# Nanobody variants against a chordin CHRD domain

The target is a CHRD domain of chordin from Xenopus laevis.

Target sequence: RYEKLPVPLAGQFVSPPIRTGSAGHAWVSLDEHCHLHYQIVVTGLGKAEDAALNAHLHGFAELGEVGESSPGHKRLLKGFYGSEAQGSVKDLDLELLGHLSRGTAFIQVSTKLNPRGEIRGQIHIPNS

Starting nanobody, numbered sequentially along the chain: QVQLQESGGGLVQPGGSLRLSCAASGFKISDAFMYWVRQAPEKGLEWVSTIVGIDGGTYYADSVKGRFTVSRDNAKNTLYLQMNSLKPEDAAQYYCAKPFYSYGGGIVLYRGQGTQVTVSS

A model of the two together, with the target as the first chain:
């Protein structure tokens, strides 16, 4: 039930926390076909080259690890034009859907300067 | 302990203006995402605007874009919402809010008691 409130994305939510001038918002919703729709806005990025963004939806299986311990729990969030993105994830499996319903999924935006995460926020979409 | 106190509501005619204030304590608003949200009678909570603590970036719901301006005074630890060109649809209890992640990552809002905005001719 995130449709009314944006998800804050900040460096303090990256693990371990980082100090960054960047912040953002994500709006997410899950449709009846279990596709995750998103809109992401990022602010405070540096020059265009440093603003090369990668964003991923992540699952919980990566306790204490940055990013890559469980490739099946990671989905690229496409659709960035500059510092904004809009798109959908259509290949969610039951495990990632479980993380969304439990609130253990997260969005992480990475940059060239911080490839292991610039800003992050947790995503919780309870089952209806 | 996080505390928020809204003020500045009142009765205004359509097309009028109000400025809401939110005094914060227990945290620095310069370090936080701060939201304005509102609730009309028998309706759910509606997000209105955000100001981001780190760089002061502002965001608005489409229904208020161009009419409302969120701002803050970090030295006074106070958040503001300037509301212009008010419409009957804007009548609601307005809350400033601090979002945080609860157990399991859900978004929960600390908010104050709210301040009532009434728009009528």
């Amino acid at each position: 039930r995130y449709e009314k409130l944006p998800v804050p994305l900040a460096g303090q939510f990256v693990s371990p926390p980082i100090r960054t001038g960047s912040a953002g918002h994500a709006w997410v919703s899950l449709d009846e076909h279990c596709h995750l729709h998103y809109q992401i806005v990022v602010t405070g990025l540096g020059k265009a080259e440093d603003a090369a963004l990668n964003a991923h939806l992540h699952g919980f299986a990566e306790l204490g690890e940055v990013g890559e311990s469980s490739p099946g729990h990671k989905r690229l969030l496409k659709g960035f034009y500059g510092s904004e993105a809009q798109g959908s994830v259509k290949d969610l499996d039951l495990e990632l859907l479980g993380h969304l319903s439990r609130g253990t999924a997260f969005i992480q935006v990475s940059t060239k300067l911080n490839p292991r995460g610039e800003i992050r926020g947790q995503i919780h979409i309870p089952n209806s | 302990q996080v505390q928020l106190q809204e003020s500045g509501g009142g009765l205004v005619q359509p097309g009028g203006s109000l400025r809401l204030s939110c005094a914060a304590s227990g945290f620095k608003i310069s370090d936080a995402f701060m939201y304005w949200v509102r609730q009309a009678p028998e309706k759910g909570l509606e997000w209105v605007s955000t100001i981001v603590g780190i760089d002061g970036g502002t965001y608005y719901a489409d229904s208020v874009k161009g009419r409302f301006t969120v701002s803050r005074d970090n030295a006074k630890n106070t958040l503001y919402l300037q509301m212009n060109s008010l419409k009957p649809e804007d009548a609601a209890q307005y809350y400033c809010a601090k979002p945080f992640y609860s157990y399991g990552g859900g978004i929960v809002l600390y908010r104050g008691q709210g301040t009532q905005v009434t728009v009528s001719s």

All structures and changes in binding described here are computed predictions, not laboratory measurements.

## CDR1 and CDR3

Q: What does F33->V in the binder's CDR1 do?

A: Predicted binding hardly changes, so the starting design remains the template, the best design so far. Phenylalanine rests against target P8, A10 and H25, whereas valine only grazes P8 and A10. Binder Y35 picks up contact with target H25, which may offset the missing ring.

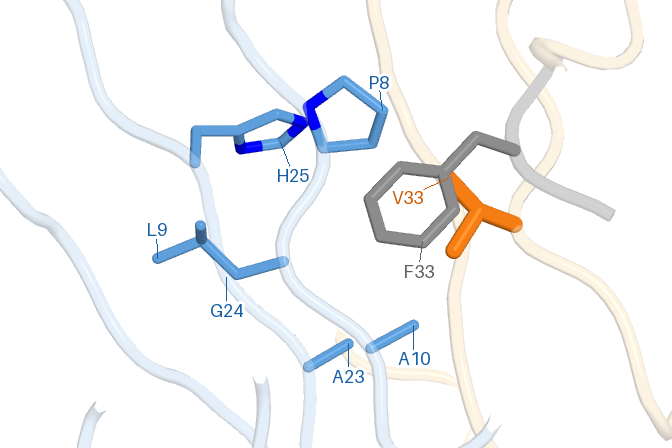
F33->V, with the old side chain in gray, the new one in orange and target residues including P8, A10 and H25 in blue. Throughout, dashed lines are the polar contacts of just the one model drawn; the text follows the consensus of the predictions, so the two can differ.

Q: How does Y101->L in CDR3 fare?

A: It comes out behind in the prediction and is dropped. Tyrosine lies against target V7, P8, F13, G121 and Q122, and hydrogen-bonds to the backbone of P8 and Q122. Leucine keeps some packing and reaches target L63, but the bonds disappear, suggesting that hydrophobic bulk alone is not enough here.

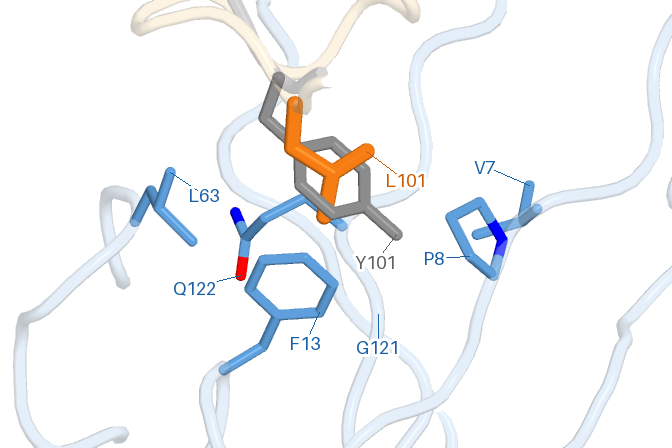
Y101->L among target V7, P8, F13, L63, G121 and Q122.

Q: What about G106->Q, further along CDR3?

A: This mutant is a better predicted binder and becomes the template. Glycine scarcely reaches target H124, while glutamine has a side chain long enough to lie against it. That added packing probably outweighs a lost hydrogen bond between binder Y59 and target T43.

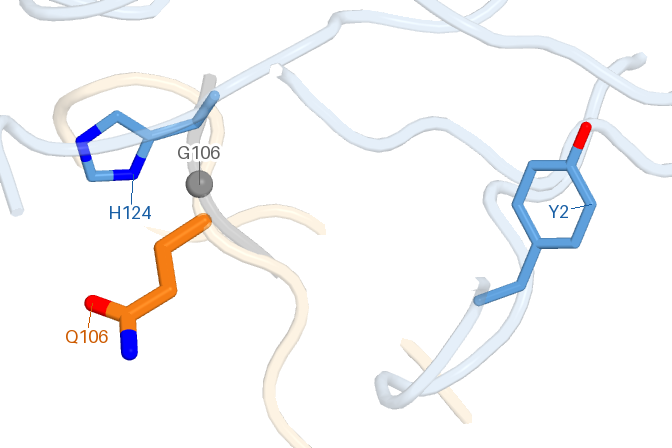
G106->Q near target Y2 and H124.

Q: Does the neighboring mutation I107->L matter?

A: It is predicted to be harmless but brings no gain, and the template stays. Both side chains cover V7 and P8 on a target strand, a nonpolar patch that seems to accept either shape.

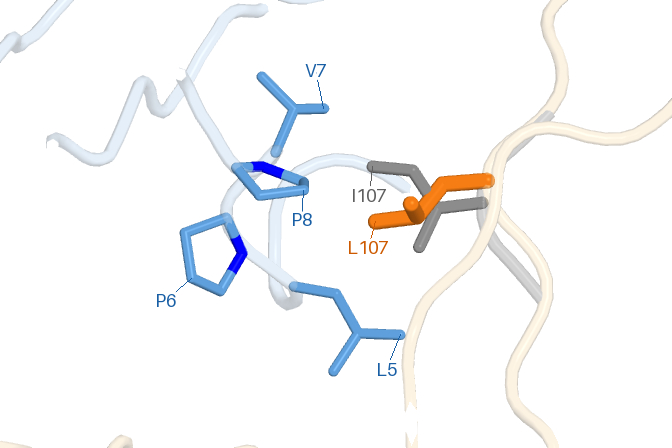
I107->L beside target L5, P6, V7 and P8.

## CDR2

Q: What follows from G57->T?

A: The prediction is about level, so the mutation is set aside. Threonine packs against and hydrogen-bonds to target T43, which glycine only brushes. The new bond may do little more than replace bonds to water.

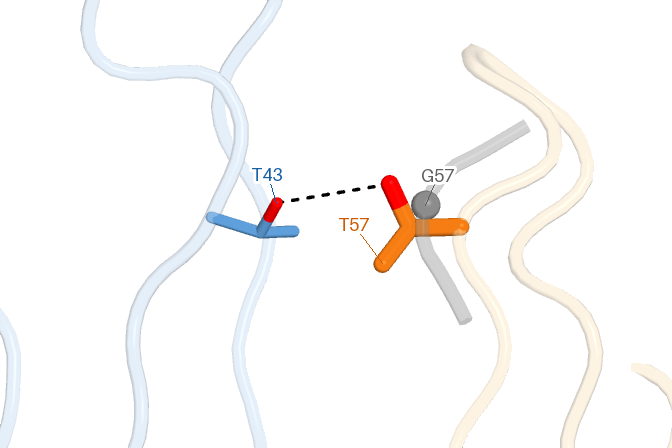
G57->T next to target T43.

Q: How does V52->Y compare with the template?

A: By the model it is about as likely to bind, and the template stands. Valine contacts target A23, and tyrosine extends this to G24, H25 and T43. However, binder Y59 loses its packing on target H25 and T43, so one tyrosine may simply be taking over from the other.

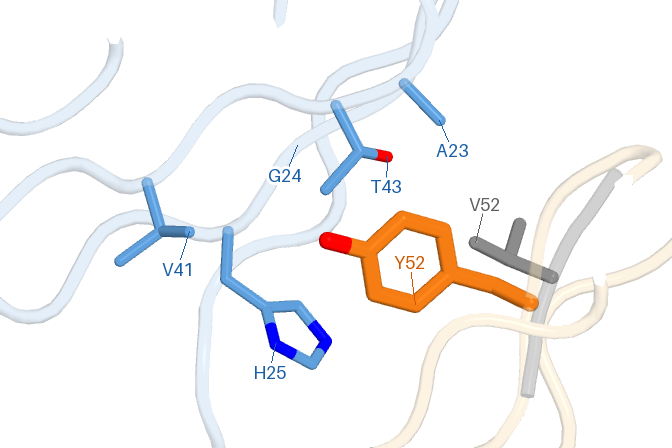
V52->Y with target A23, G24, H25, V41 and T43.

Q: And D55->T?

A: Predicted binding is again little changed, and the mutation is not kept. Aspartate skims target G21 and G44, while the uncharged threonine sits against target S22 and hydrogen-bonds to T43. As at binder position 57, another bond to this target residue seems to add little.

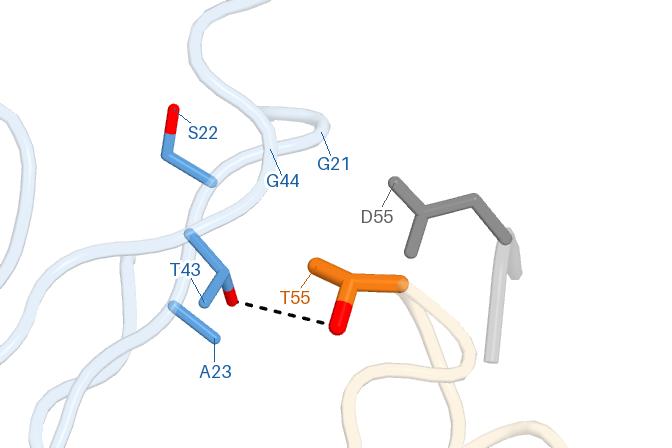
D55->T near target G21, S22, T43 and G44.

## CDR2 and its neighboring loops

Q: What happens with V52->Y + G57->T + P99->V + I107->L?

A: The combination comes out ahead in the prediction, and all four mutations enter the template. In CDR3, V99 meets target P8 where proline had no steady contact, and L107 still covers target V7 and P8. In CDR2, Y52 keeps target A23, adds A10 and hydrogen-bonds to Q12, while T57 only brushes target T43.

The other three mutations are each neutral alone, which makes extra nonpolar packing from V99 a plausible explanation. But P99->V is not tested by itself, and the mutations may depend on one another.

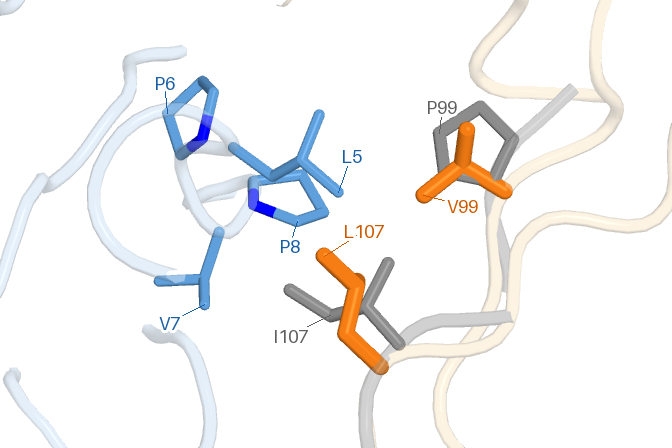
I107->L and P99->V beside target L5, P6, V7 and P8.

Q: How does Y35->F + T50->H + Y52->W + Y59->T turn out?

A: This mutant is a poorer predicted binder and is discarded. In CDR1, F35 touches target P6 but lacks the hydroxyl that bonded to its backbone. In CDR2, W52 packs against target Q12 without tyrosine's hydrogen bond, T59 keeps target T43 but loses H25, and the bulkier H50 still bonds to target H25. Lost polar contacts or crowding could be responsible, but this mutant cannot separate them.

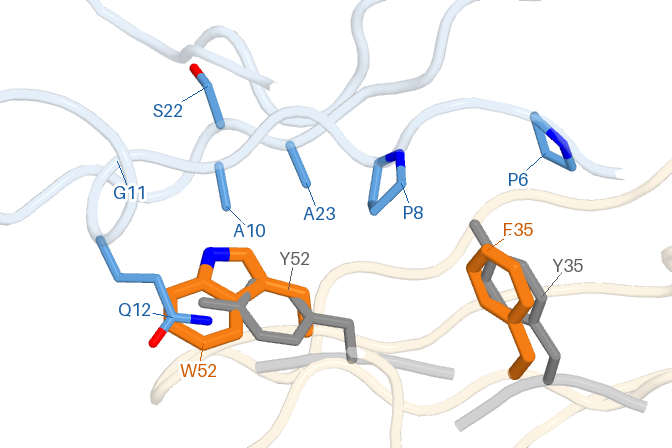
Y52->W and Y35->F with target residues including P6, A10, Q12 and A23.

## Positions across the three loops

Q: What does A32->N in CDR1 change?

A: It is neutral in the prediction and is not carried forward. Neither alanine nor asparagine makes steady contact with the target, and the other contacts stay as they are.

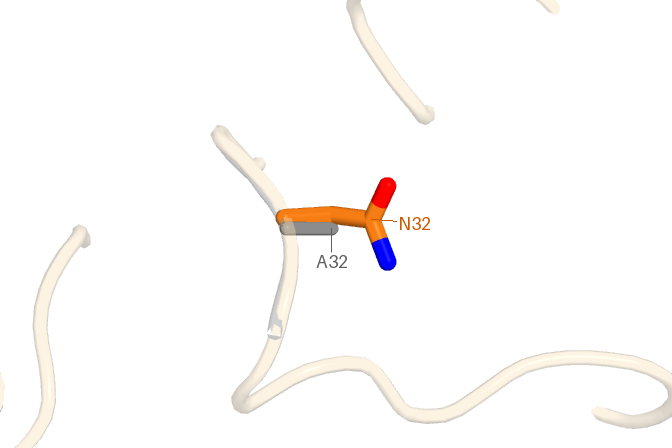
A32->N, with no target residue close enough to be drawn.

Q: What does T50->H in CDR2 do on its own?

A: It is predicted to be harmful, so threonine stays. T50 both packs against and hydrogen-bonds to target H25, whereas histidine here only packs. Binder F33, Y35 and Y101 also lose some packing.

Histidine keeps the bond in the earlier combination, which also falls behind, so a poor fit of the larger ring may matter more than the bond itself. This mutation could account for some of that earlier decline.

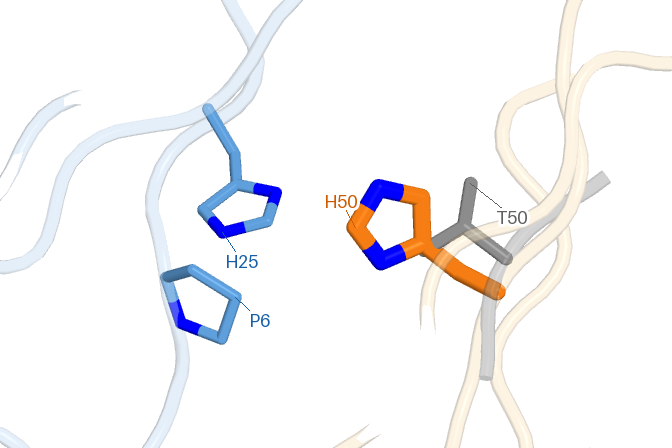
T50->H near target P6 and H25.

Q: How does A32->Y in CDR1 fare?

A: By the model this mutant is more likely to bind, and it becomes the template. The contacts do not explain why: tyrosine, like alanine, has no steady target contact, and the only change is that binder F33 leaves target F13.

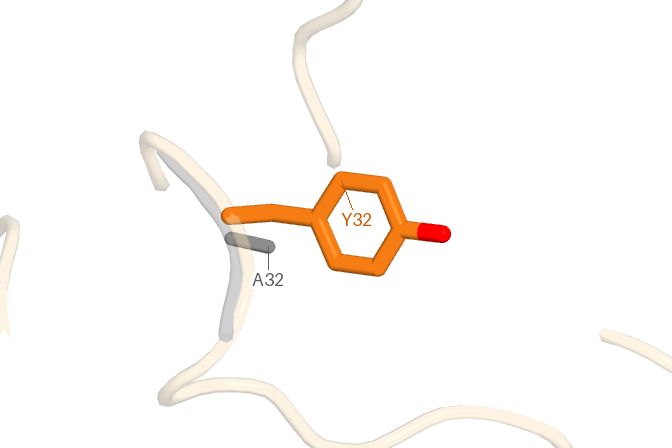
A32->Y, with no target residue near enough to show.

Q: What is the effect of Y101->M in CDR3?

A: The model makes this mutant less likely to bind, and Y101 is retained. Methionine keeps target P8, L63 and Q122 but gives up V7, F13, G121 and the backbone hydrogen bonds. Together with the leucine result, this suggests that the site needs tyrosine's combination of a broad ring and hydrogen bonding.

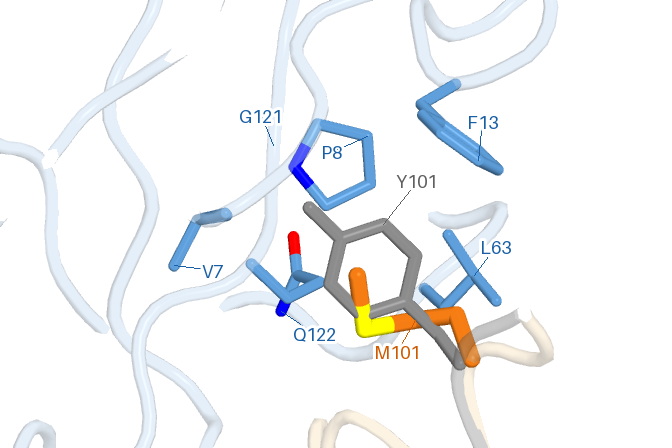
Y101->M among target V7, P8, F13, L63, G121 and Q122.

Q: Does Y52->Q in CDR2 make a difference?

A: It comes out about even in the prediction, and the template keeps tyrosine. Glutamine loses the packing on target A10 and the hydrogen bond to Q12, and only grazes A23. Those tyrosine contacts therefore appear dispensable.

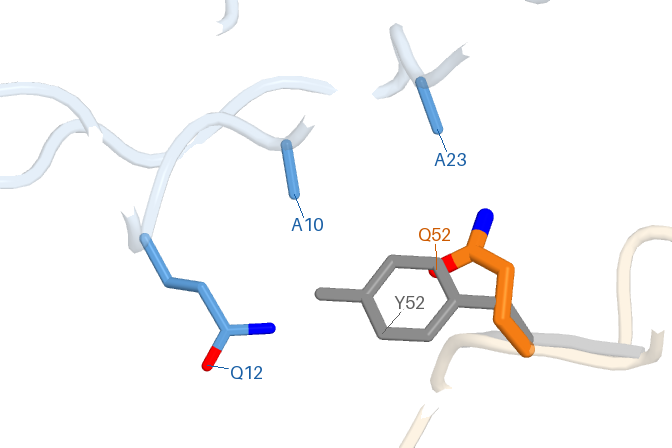
Y52->Q near target A10, Q12 and A23.

Q: What about F33->S in CDR1?

A: The mutant falls behind in the prediction and is not kept. Phenylalanine covers target P8 and A10, while serine hardly reaches P8. Binder Y35, L45 and Y52 lose packing too, although I54 gains some on target R19, T20 and G21. Since valine is tolerated here, albeit in an earlier template, nonpolar character may matter more than the ring.

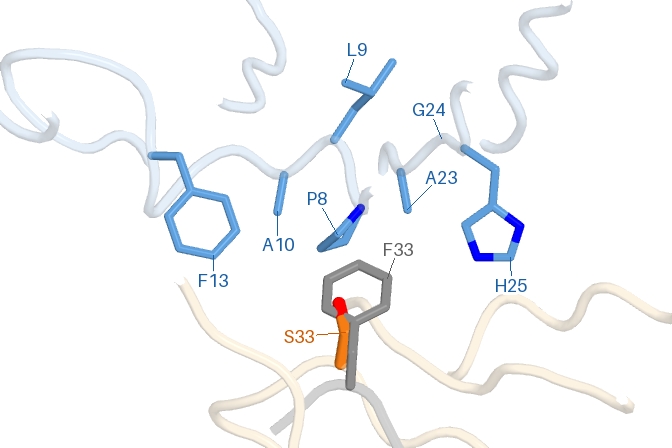
F33->S with target residues including P8, A10, F13 and H25.

## The whole interface

The best design carries A32->Y + V52->Y + G57->T + P99->V + G106->Q + I107->L. It is a far better predicted binder than the start, and its interface is modelled with moderate confidence.

Final sequence: QVQLQESGGGLVQPGGSLRLSCAASGFKISDYFMYWVRQAPEKGLEWVSTIYGIDGTTYYADSVKGRFTVSRDNAKNTLYLQMNSLKPEDAAQYYCAKVFYSYGGQLVLYRGQGTQVTVSS

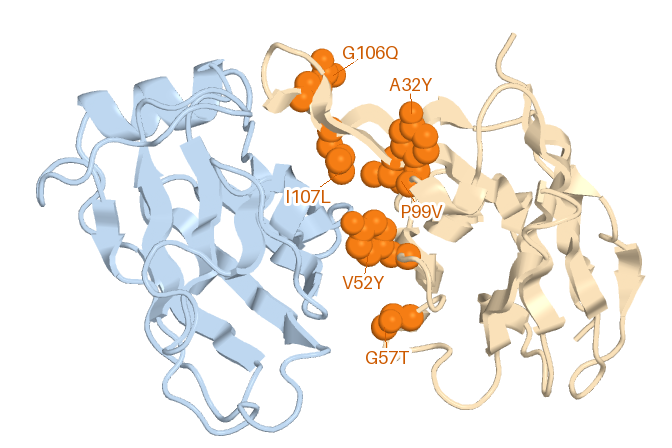
The final complex, with the target in pale blue, the binder in pale orange and side chains that differ from the start as orange spheres.

The predictions favor a binder that covers the target's L5 to A10 stretch with nonpolar side chains, here F33, V99, L107 and L109 together with framework L45 and W47. Binder Y101 and Y35 add hydrogen bonds to the target backbone. Around target H25, the model prefers the small, polar T50, accompanied by binder Y35, W47 and Y59, whose individual contributions are untested. It also favors glutamine over glycine at binder position 106, against target H124, and tyrosine at 32 for reasons the contacts do not reveal.

Binder positions 52, 55, 57 and 107 tolerate the single mutations tried, and extra bonds to target T43 bring no predicted gain by themselves. The changes to avoid, by these predictions, are a nonaromatic replacement for Y101, a bulky ring at position 50 and a small polar side chain at position 33.